Researcher: The target is an acetyltransferase from Desulfovibrio subterraneus.

Target sequence: MPTNHNTDDIFLQTDRLVLRRMALMDFGELASILQDPDVMYAWEYSFSDDDVMEWMNKCIHLYTTKNLGYFLVSDKTTHEVLGQAALLPTTINGSEYHEIGYIFKKKHWHKGYAFESAQVLLNHAFNSLHLDCVVFEIRPENIASRKVAESLGAKITGSFSKMVKSKPMLHLIYTLTK

Starting minibinder: MTRRDLLYRKMLRVFVREYVEDEEQLERDVDFGTRGASPELRAELARVGREAFAELLRERRRR

Co-folded model of the target and the binder:
């Protein structure tokens, strides 16, 4: 029996978009995002299949333990996967926060999808989860991602270095309070 | 066995070793993660997960 799409997978919706939980069968779609160097340039390293696997496994764990993680973002009409967006726990300098993230395929940039996805996640964080604030952890050179956070009203409140493959990588902390 | 099937088996073994603490979690997470796969593939991945978890438990007992 084929499973076309499972509404139990749907985390949130907007006017144009569905944010859904991913499953193992989505590996190819996730890889097409994470292994695209034009999309992932700010990470300054190439994602292997093992790196994509690790990303997906972490998300599946977060879905079942926290009901959080990265979600595939698709167009409601065409069902095309456009990217991914996240609400997930993070630790910055020993303190716990919730972060919003967004990573979209290059051909789908400049269409408001990142802003729309981040906005629905922000509304969920404040109105359903009753969080007091959210953060965005953004590489300084990722100008597009910074503009999305700024458009939502987030402001830079600090920075920290995150170890990625044994390399310290500076991230700006954007914070948005309820 | 396809290259994709080998990948799914690897993903499941890694997942079990990294995240799974008990059998109830194993069954829930495998069921959740294999949505959309054929019944045959889901059954096979469930066997892989159970084998990986049994191996993990044996390792824990051996100190």

Every structure and binding effect we discuss is a computational prediction, not a measurement.

The binder's Lys10 forms a salt bridge with the target's Asp50 and rests against Met53. True or false: Lys10Thr binds about as well as the starting design, our template?

Modeller: False; it is predicted to bind worse. Threonine still touches Met53, but is short and uncharged, so the lost salt bridge probably explains the drop.

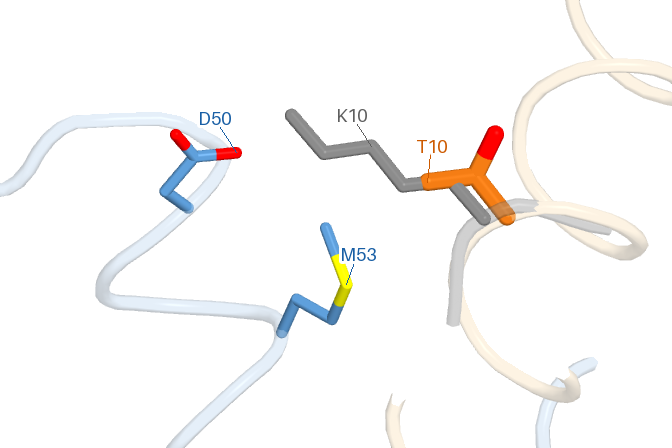
Lys10Thr beside the target's Asp50 and Met53, with the old side chain gray, the new orange and target residues blue. Only one of the repeated predictions is pictured each time, with dashes for its possible hydrogen bonds; a bond that most other predictions lack is treated as absent in the text.

Researcher: Leu56, in the binder's third helix, has no steady target contact. Does Leu56Ala lose or gain affinity?

Modeller: Neither, by prediction. Alanine makes no steady contact either, so the interface apparently doesn't need this side chain. The template stays.

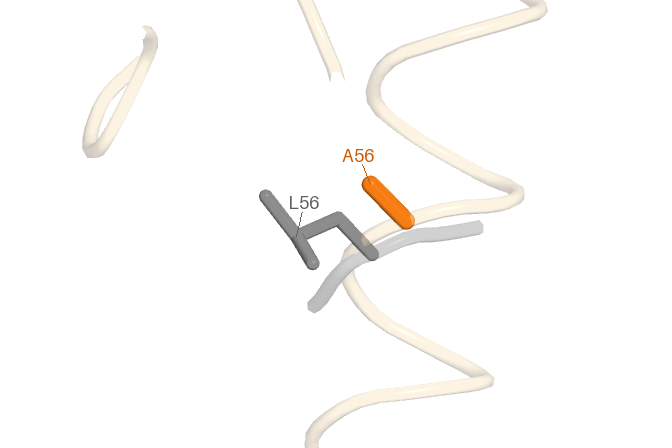
Leu56Ala, with no target residue close enough to draw.

Researcher: The binder's loop residue Arg35 pairs with the target's Asp9, hydrogen-bonds to Arg21's backbone and touches Ala23. Explain how Arg35Tyr with Lys10His affects affinity.

Modeller: The variant loses predicted affinity. His10 keeps only the Met53 contact, while Tyr35 lies against Asp9 and hydrogen-bonds to the backbone of the target's Asp8. Both salt bridges disappear, and either loss could matter.

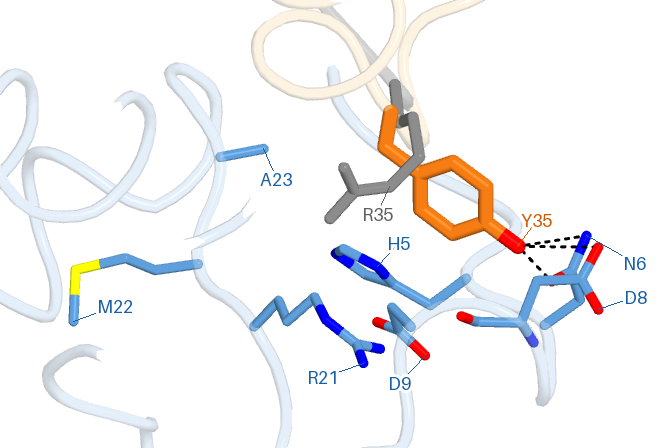
Arg35Tyr near the target's Asp8, Asp9, Arg21 and Ala23.

Researcher: In the binder's second helix, Gln25 grazes the target's His61, and Phe32 sits against Arg21, Tyr63 and Thr64. Is Gln25Asn with Phe32Arg a poorer binder?

Modeller: Yes, far poorer in the prediction. Asn25 has no steady contact. Arg32 keeps the same neighbours but brings positive charge close to Arg21, and the binder's Arg35 trades Arg21 and Ala23 for a salt bridge to Asp8. Repulsion is plausible, though neither mutation is isolated.

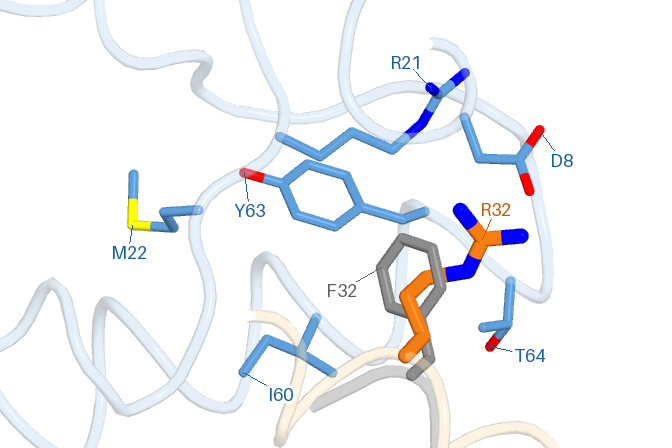
Phe32Arg among the target's Arg21, Tyr63 and Thr64.

Researcher: Phe15, in the binder's first helix, lies against the target's Asn57, Ile60 and His61. How does Phe15Pro change predicted affinity?

Modeller: It falls sharply, and the binder cannot be placed reliably. Proline removes the aromatic ring and lacks the backbone hydrogen-bond donor a helix needs, so it probably disturbs both interface and fold.

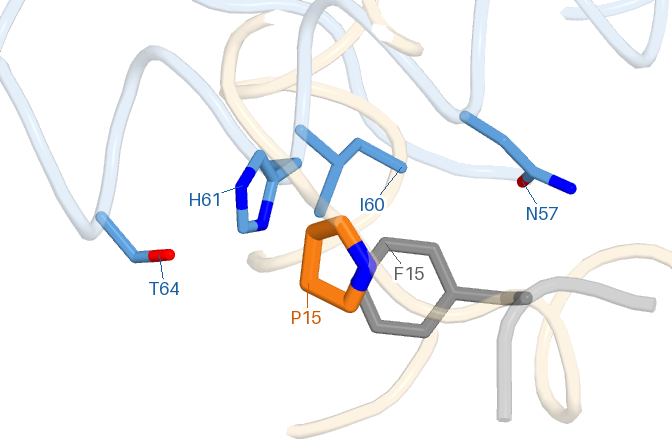
Phe15Pro laid onto the template's pose, near the target's Asn57, Ile60 and His61.

Researcher: The binder's Gly33 makes a backbone-to-backbone hydrogen bond with the target's Leu24. True or false: Gly33Phe and the template bind about equally?

Modeller: False; predicted binding is much worse, with no trustworthy bound arrangement. The backbones approach closely here, and a bulky ring may not fit.

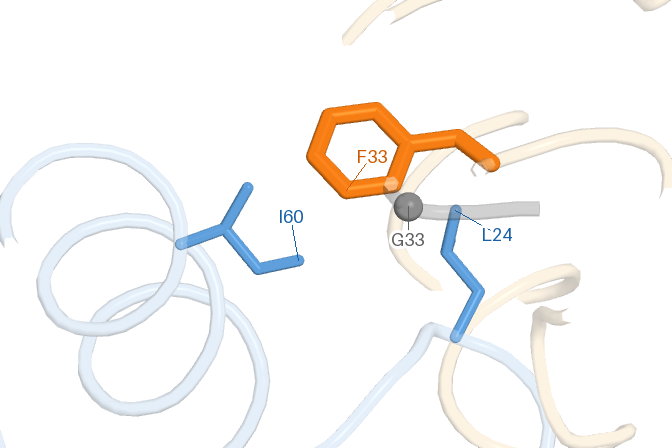
Gly33Phe laid onto the template's pose, beside the target's Leu24 and Ile60.

Researcher: Does Phe15Trp, enlarging the ring against the target's Asn57, Ile60 and His61, lose or gain affinity?

Modeller: It loses a great deal of predicted affinity. Tryptophan touches the same residues, so the contacts don't explain it. Its fused rings may simply fit less comfortably.

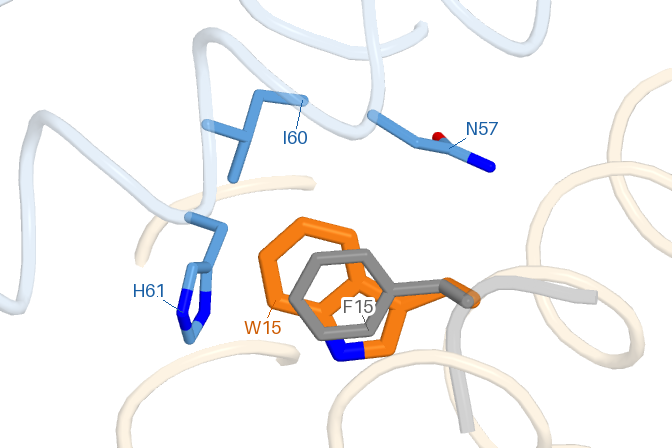
Phe15Trp against the target's Asn57, Ile60 and His61.

Researcher: The binder's Tyr19 covers the target's Asn57, Lys58 and His61. Explain what Tyr19Lys does to affinity.

Modeller: The variant suffers a large predicted loss. Lys19 finds no steady partner, and contacts shift elsewhere, with the binder's Met11 leaving the target's Leu24 and Phe27. The tyrosine ring probably helps seat the first helix.

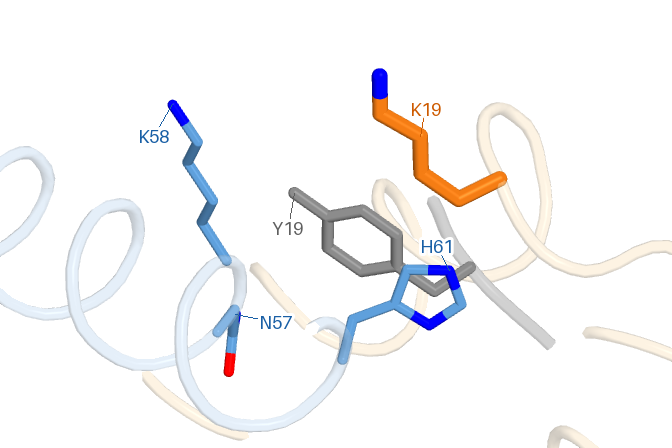
Tyr19Lys near the target's Asn57, Lys58 and His61.

Researcher: Lys10Arg with Arg35Tyr changes the residues paired with the target's Asp50 and Asp9. Is this a poorer binder?

Modeller: Yes, it is predicted to be poorer. Arg10 keeps the Asp50 bridge but leaves Met53. Tyr35 touches and hydrogen-bonds to Asp9, without the charge pairing. Both variants carrying Tyr35 decline, which casts suspicion on it without isolating it.

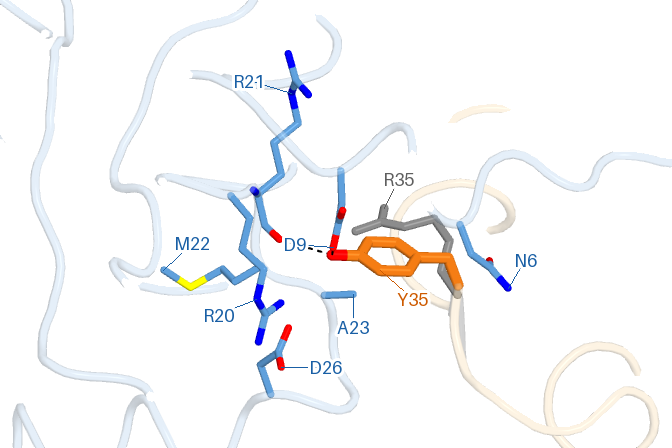
Arg35Tyr near the target's Asp9, Arg21 and Ala23.

Researcher: Describe the effect of Phe15Trp with Phe32Tyr, changing the rings beside the target's Ile60 and Tyr63, respectively.

Modeller: Predicted affinity falls steeply. Tyr32 retains the target's Arg21, Tyr63 and Thr64, but Trp15 holds only Asn57, and the binder's Val14 slips off the target's Met53. Phe15Trp alone is very damaging, so this says little about Tyr32.

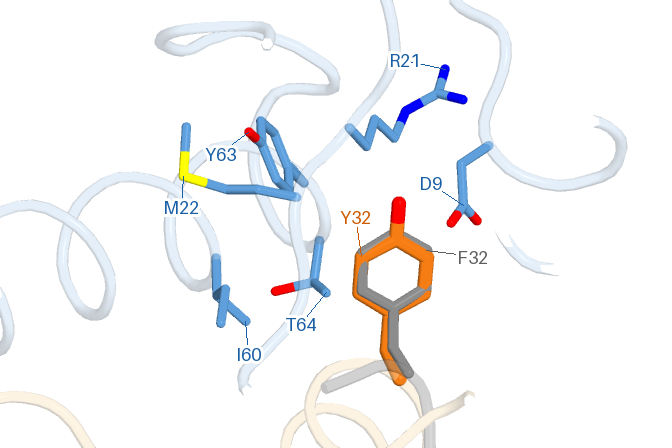
Phe32Tyr among the target's Arg21, Tyr63 and Thr64.

Researcher: Ala37, in the binder's loop, touches the target's Met25. True or false: Ala37Phe binds about as well as the template?

Modeller: False; it is predicted to bind better. The ring reaches Leu24 as well as Met25, probably burying hydrophobic surface that alanine leaves exposed. This variant becomes the template.

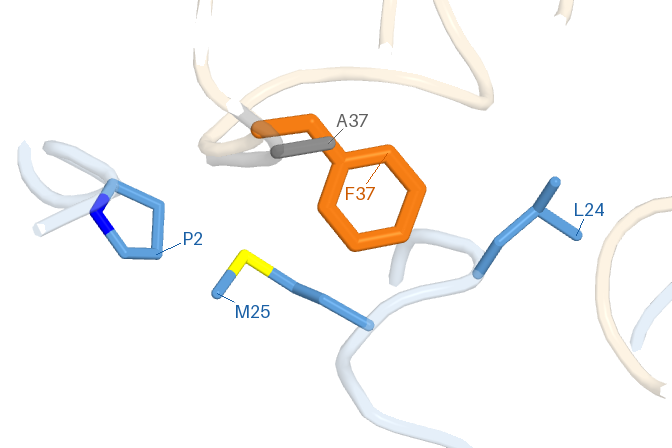
Ala37Phe beside the target's Pro2, Leu24 and Met25.

Researcher: Lys10 meets the target's Asp50 and Met53, and Gly33 bonds to Leu24. Does Lys10Arg with Gly33Met lose or gain affinity?

Modeller: It loses heavily in the prediction. Arg10 preserves lysine's contacts, and Met33 keeps the backbone bond while touching the target's Leu24 and Ile60. However, the binder's Val14 leaves Met53, and its Tyr19 leaves Asn57 and Lys58. Methionine may nudge the binder aside, but this pair cannot establish that.

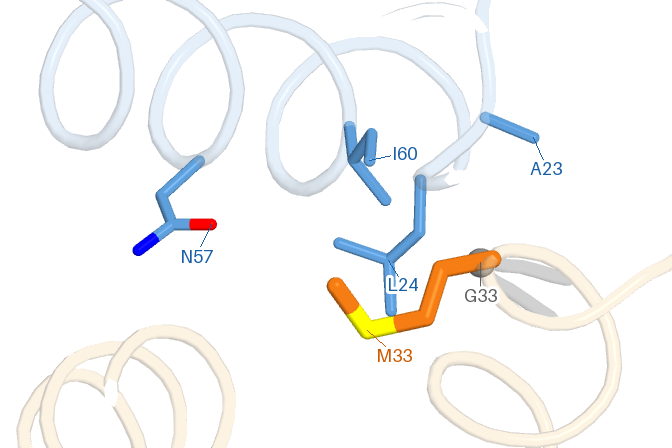
Gly33Met near the target's Leu24, Asn57 and Ile60.

Researcher: Val14 touches the target's Met53, and Tyr19 its Asn57, Lys58 and His61. Explain how Val14Ile with Tyr19Gly affects affinity.

Modeller: Much predicted affinity is lost. Ile14 still touches Met53, but Gly19 has no steady contact. The binder's Phe15 also loses His61, and its Glu18 approaches the target's like-charged Glu54. Given Tyr19Lys, the missing ring is the likelier cause, although Ile14 could contribute.

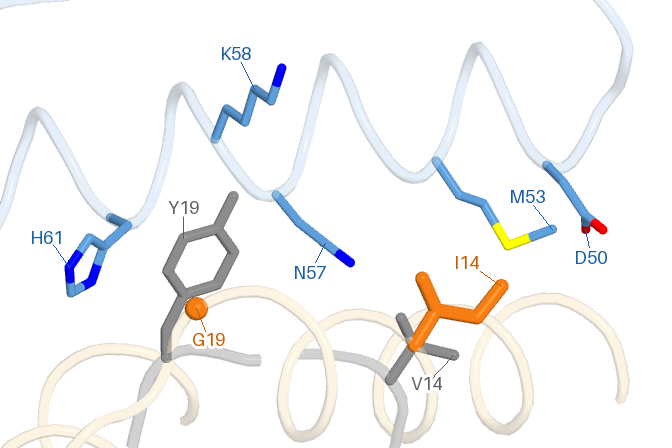
Val14Ile and Tyr19Gly near the target's Met53, Asn57, Lys58 and His61.

Researcher: Is Lys10Arg alone, beside the target's Asp50 and Met53, a poorer binder?

Modeller: No, it is predicted to be equivalent, so Lys10 stays. Arginine keeps the salt bridge and gives up Met53, the reverse of threonine, suggesting that charge matters more here. It also points to Tyr35 and Met33 as the liabilities in the earlier Lys10Arg pairs.

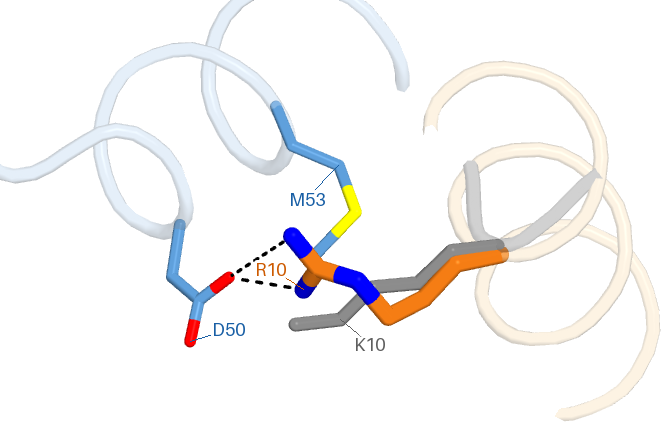
Lys10Arg beside the target's Asp50 and Met53.

Researcher: In the binder's loop, Arg35 engages the target's Asp9, Arg21 and Ala23, while Ser38 has no steady partner. Describe the effect of Arg35Lys with Ser38Asp.

Modeller: Predicted affinity holds steady, and the template is unchanged. Lys35 keeps only the Asp9 salt bridge, Asp38 makes no lasting contact, and the binder's Phe32 picks up the target's Ile60. Positive charge appears to be the main requirement at 35.

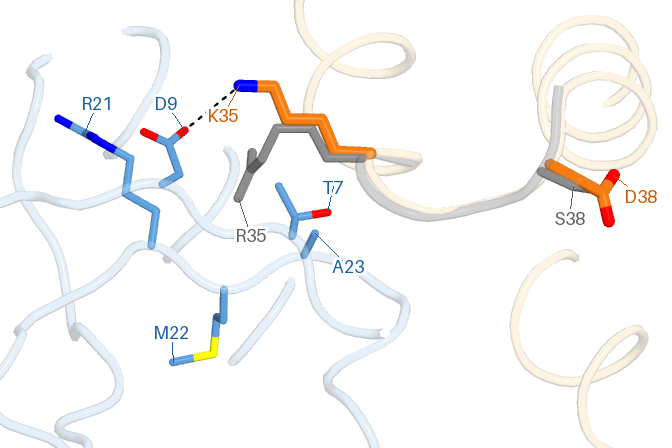
Arg35Lys and Ser38Asp near the target's Asp9, Arg21 and Ala23.

Researcher: True or false: Gly33Met alone, at the backbone bond to the target's Leu24, binds about as well as the template?

Modeller: False; predicted binding is far worse. The bond survives and methionine adds contacts with the target's Leu24 and Ile60, so the contacts don't explain the loss. This template may accommodate the side chain only with strain.

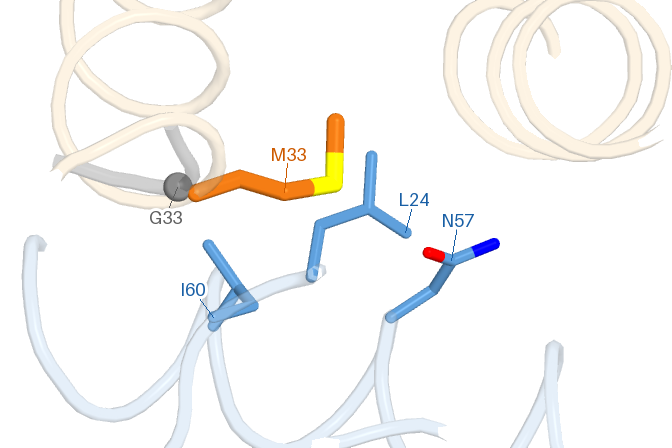
Gly33Met beside the target's Leu24, Asn57 and Ile60.

Researcher: Val14 rests on the target's Met53, and Phe15 on Asn57, Ile60 and His61. Does Val14Ala with Phe15Tyr lose or gain affinity?

Modeller: It gains predicted affinity and becomes the template. Both residues keep their partners, so the contacts offer no clear reason. Alanine favors helices, and tyrosine keeps a single ring while adding a hydroxyl near polar neighbours. Either could help, but neither is isolated.

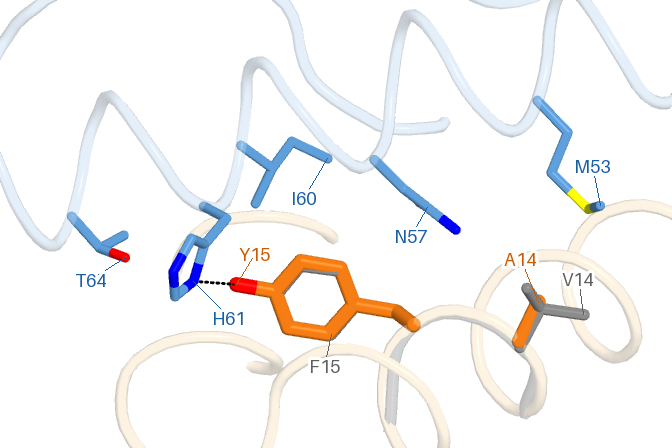
Val14Ala and Phe15Tyr against the target's Met53, Asn57, Ile60 and His61.

Researcher: Gly33 still bonds to the target's Leu24, and the binder's Leu56 has no steady contact. Explain how Gly33Met with Leu56Ala affects affinity.

Modeller: Predicted affinity is conserved, so neither mutation is kept. Met33 again holds the backbone bond and touches Leu24 and Ile60, while Ala56 stays clear. The binder's Asp29 and Phe32 loosen their hold on the target's Thr64, with Phe32 gaining Met22 and Ile60. Methionine's cost evidently depends on context: Ala14, Tyr15 or Ala56 might allow the adjustment.

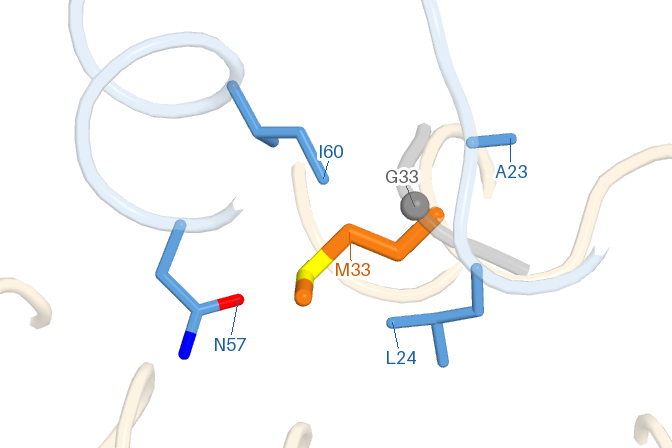
Gly33Met near the target's Ala23, Leu24, Asn57 and Ile60.

Researcher: Which design is best overall, and what does this target want?

Modeller: The best carries Val14Ala, Phe15Tyr and Ala37Phe. It is predicted to bind far better than the start, with a confidently modelled interface.

Final sequence: MTRRDLLYRKMLRAYVREYVEDEEQLERDVDFGTRGFSPELRAELARVGREAFAELLRERRRR

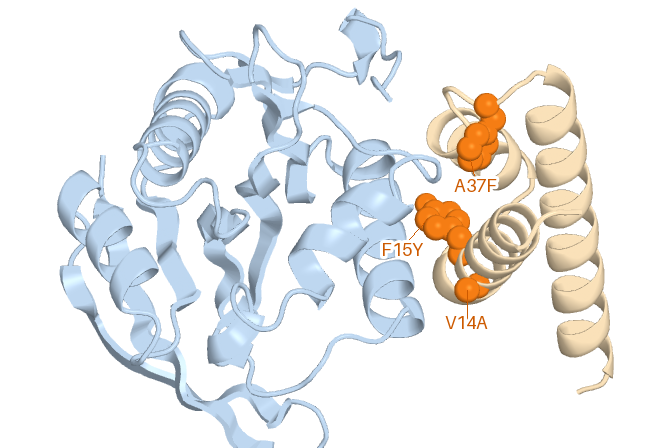
The final complex, with the target pale blue, the binder pale orange and the mutated side chains as orange spheres.

Modeller: The predictions favor hydrophobic cover for the target's Leu24, Met25 and Phe27. Phe37 extends that cover alongside the binder's Leu7, Tyr8 and Met11, which are never mutated here. They favor single aromatic rings at binder positions 15 and 19, along the target's Asn57 to His61, with Ala14 and Tyr15 supported only as a pair. Phe32 suits the patch at the target's Arg21, Tyr63 and Thr64. Binder positions 10 and 35 want lysine or arginine, facing the target's Asp50 and Asp9, and glycine is the safest choice at 33, where the backbones meet.

They argue against losing either salt bridge, removing Tyr19, putting proline or tryptophan at 15 and, less certainly, placing positive charge at 32. Bulk at 33 is usually costly and at best neutral, even when it adds contacts.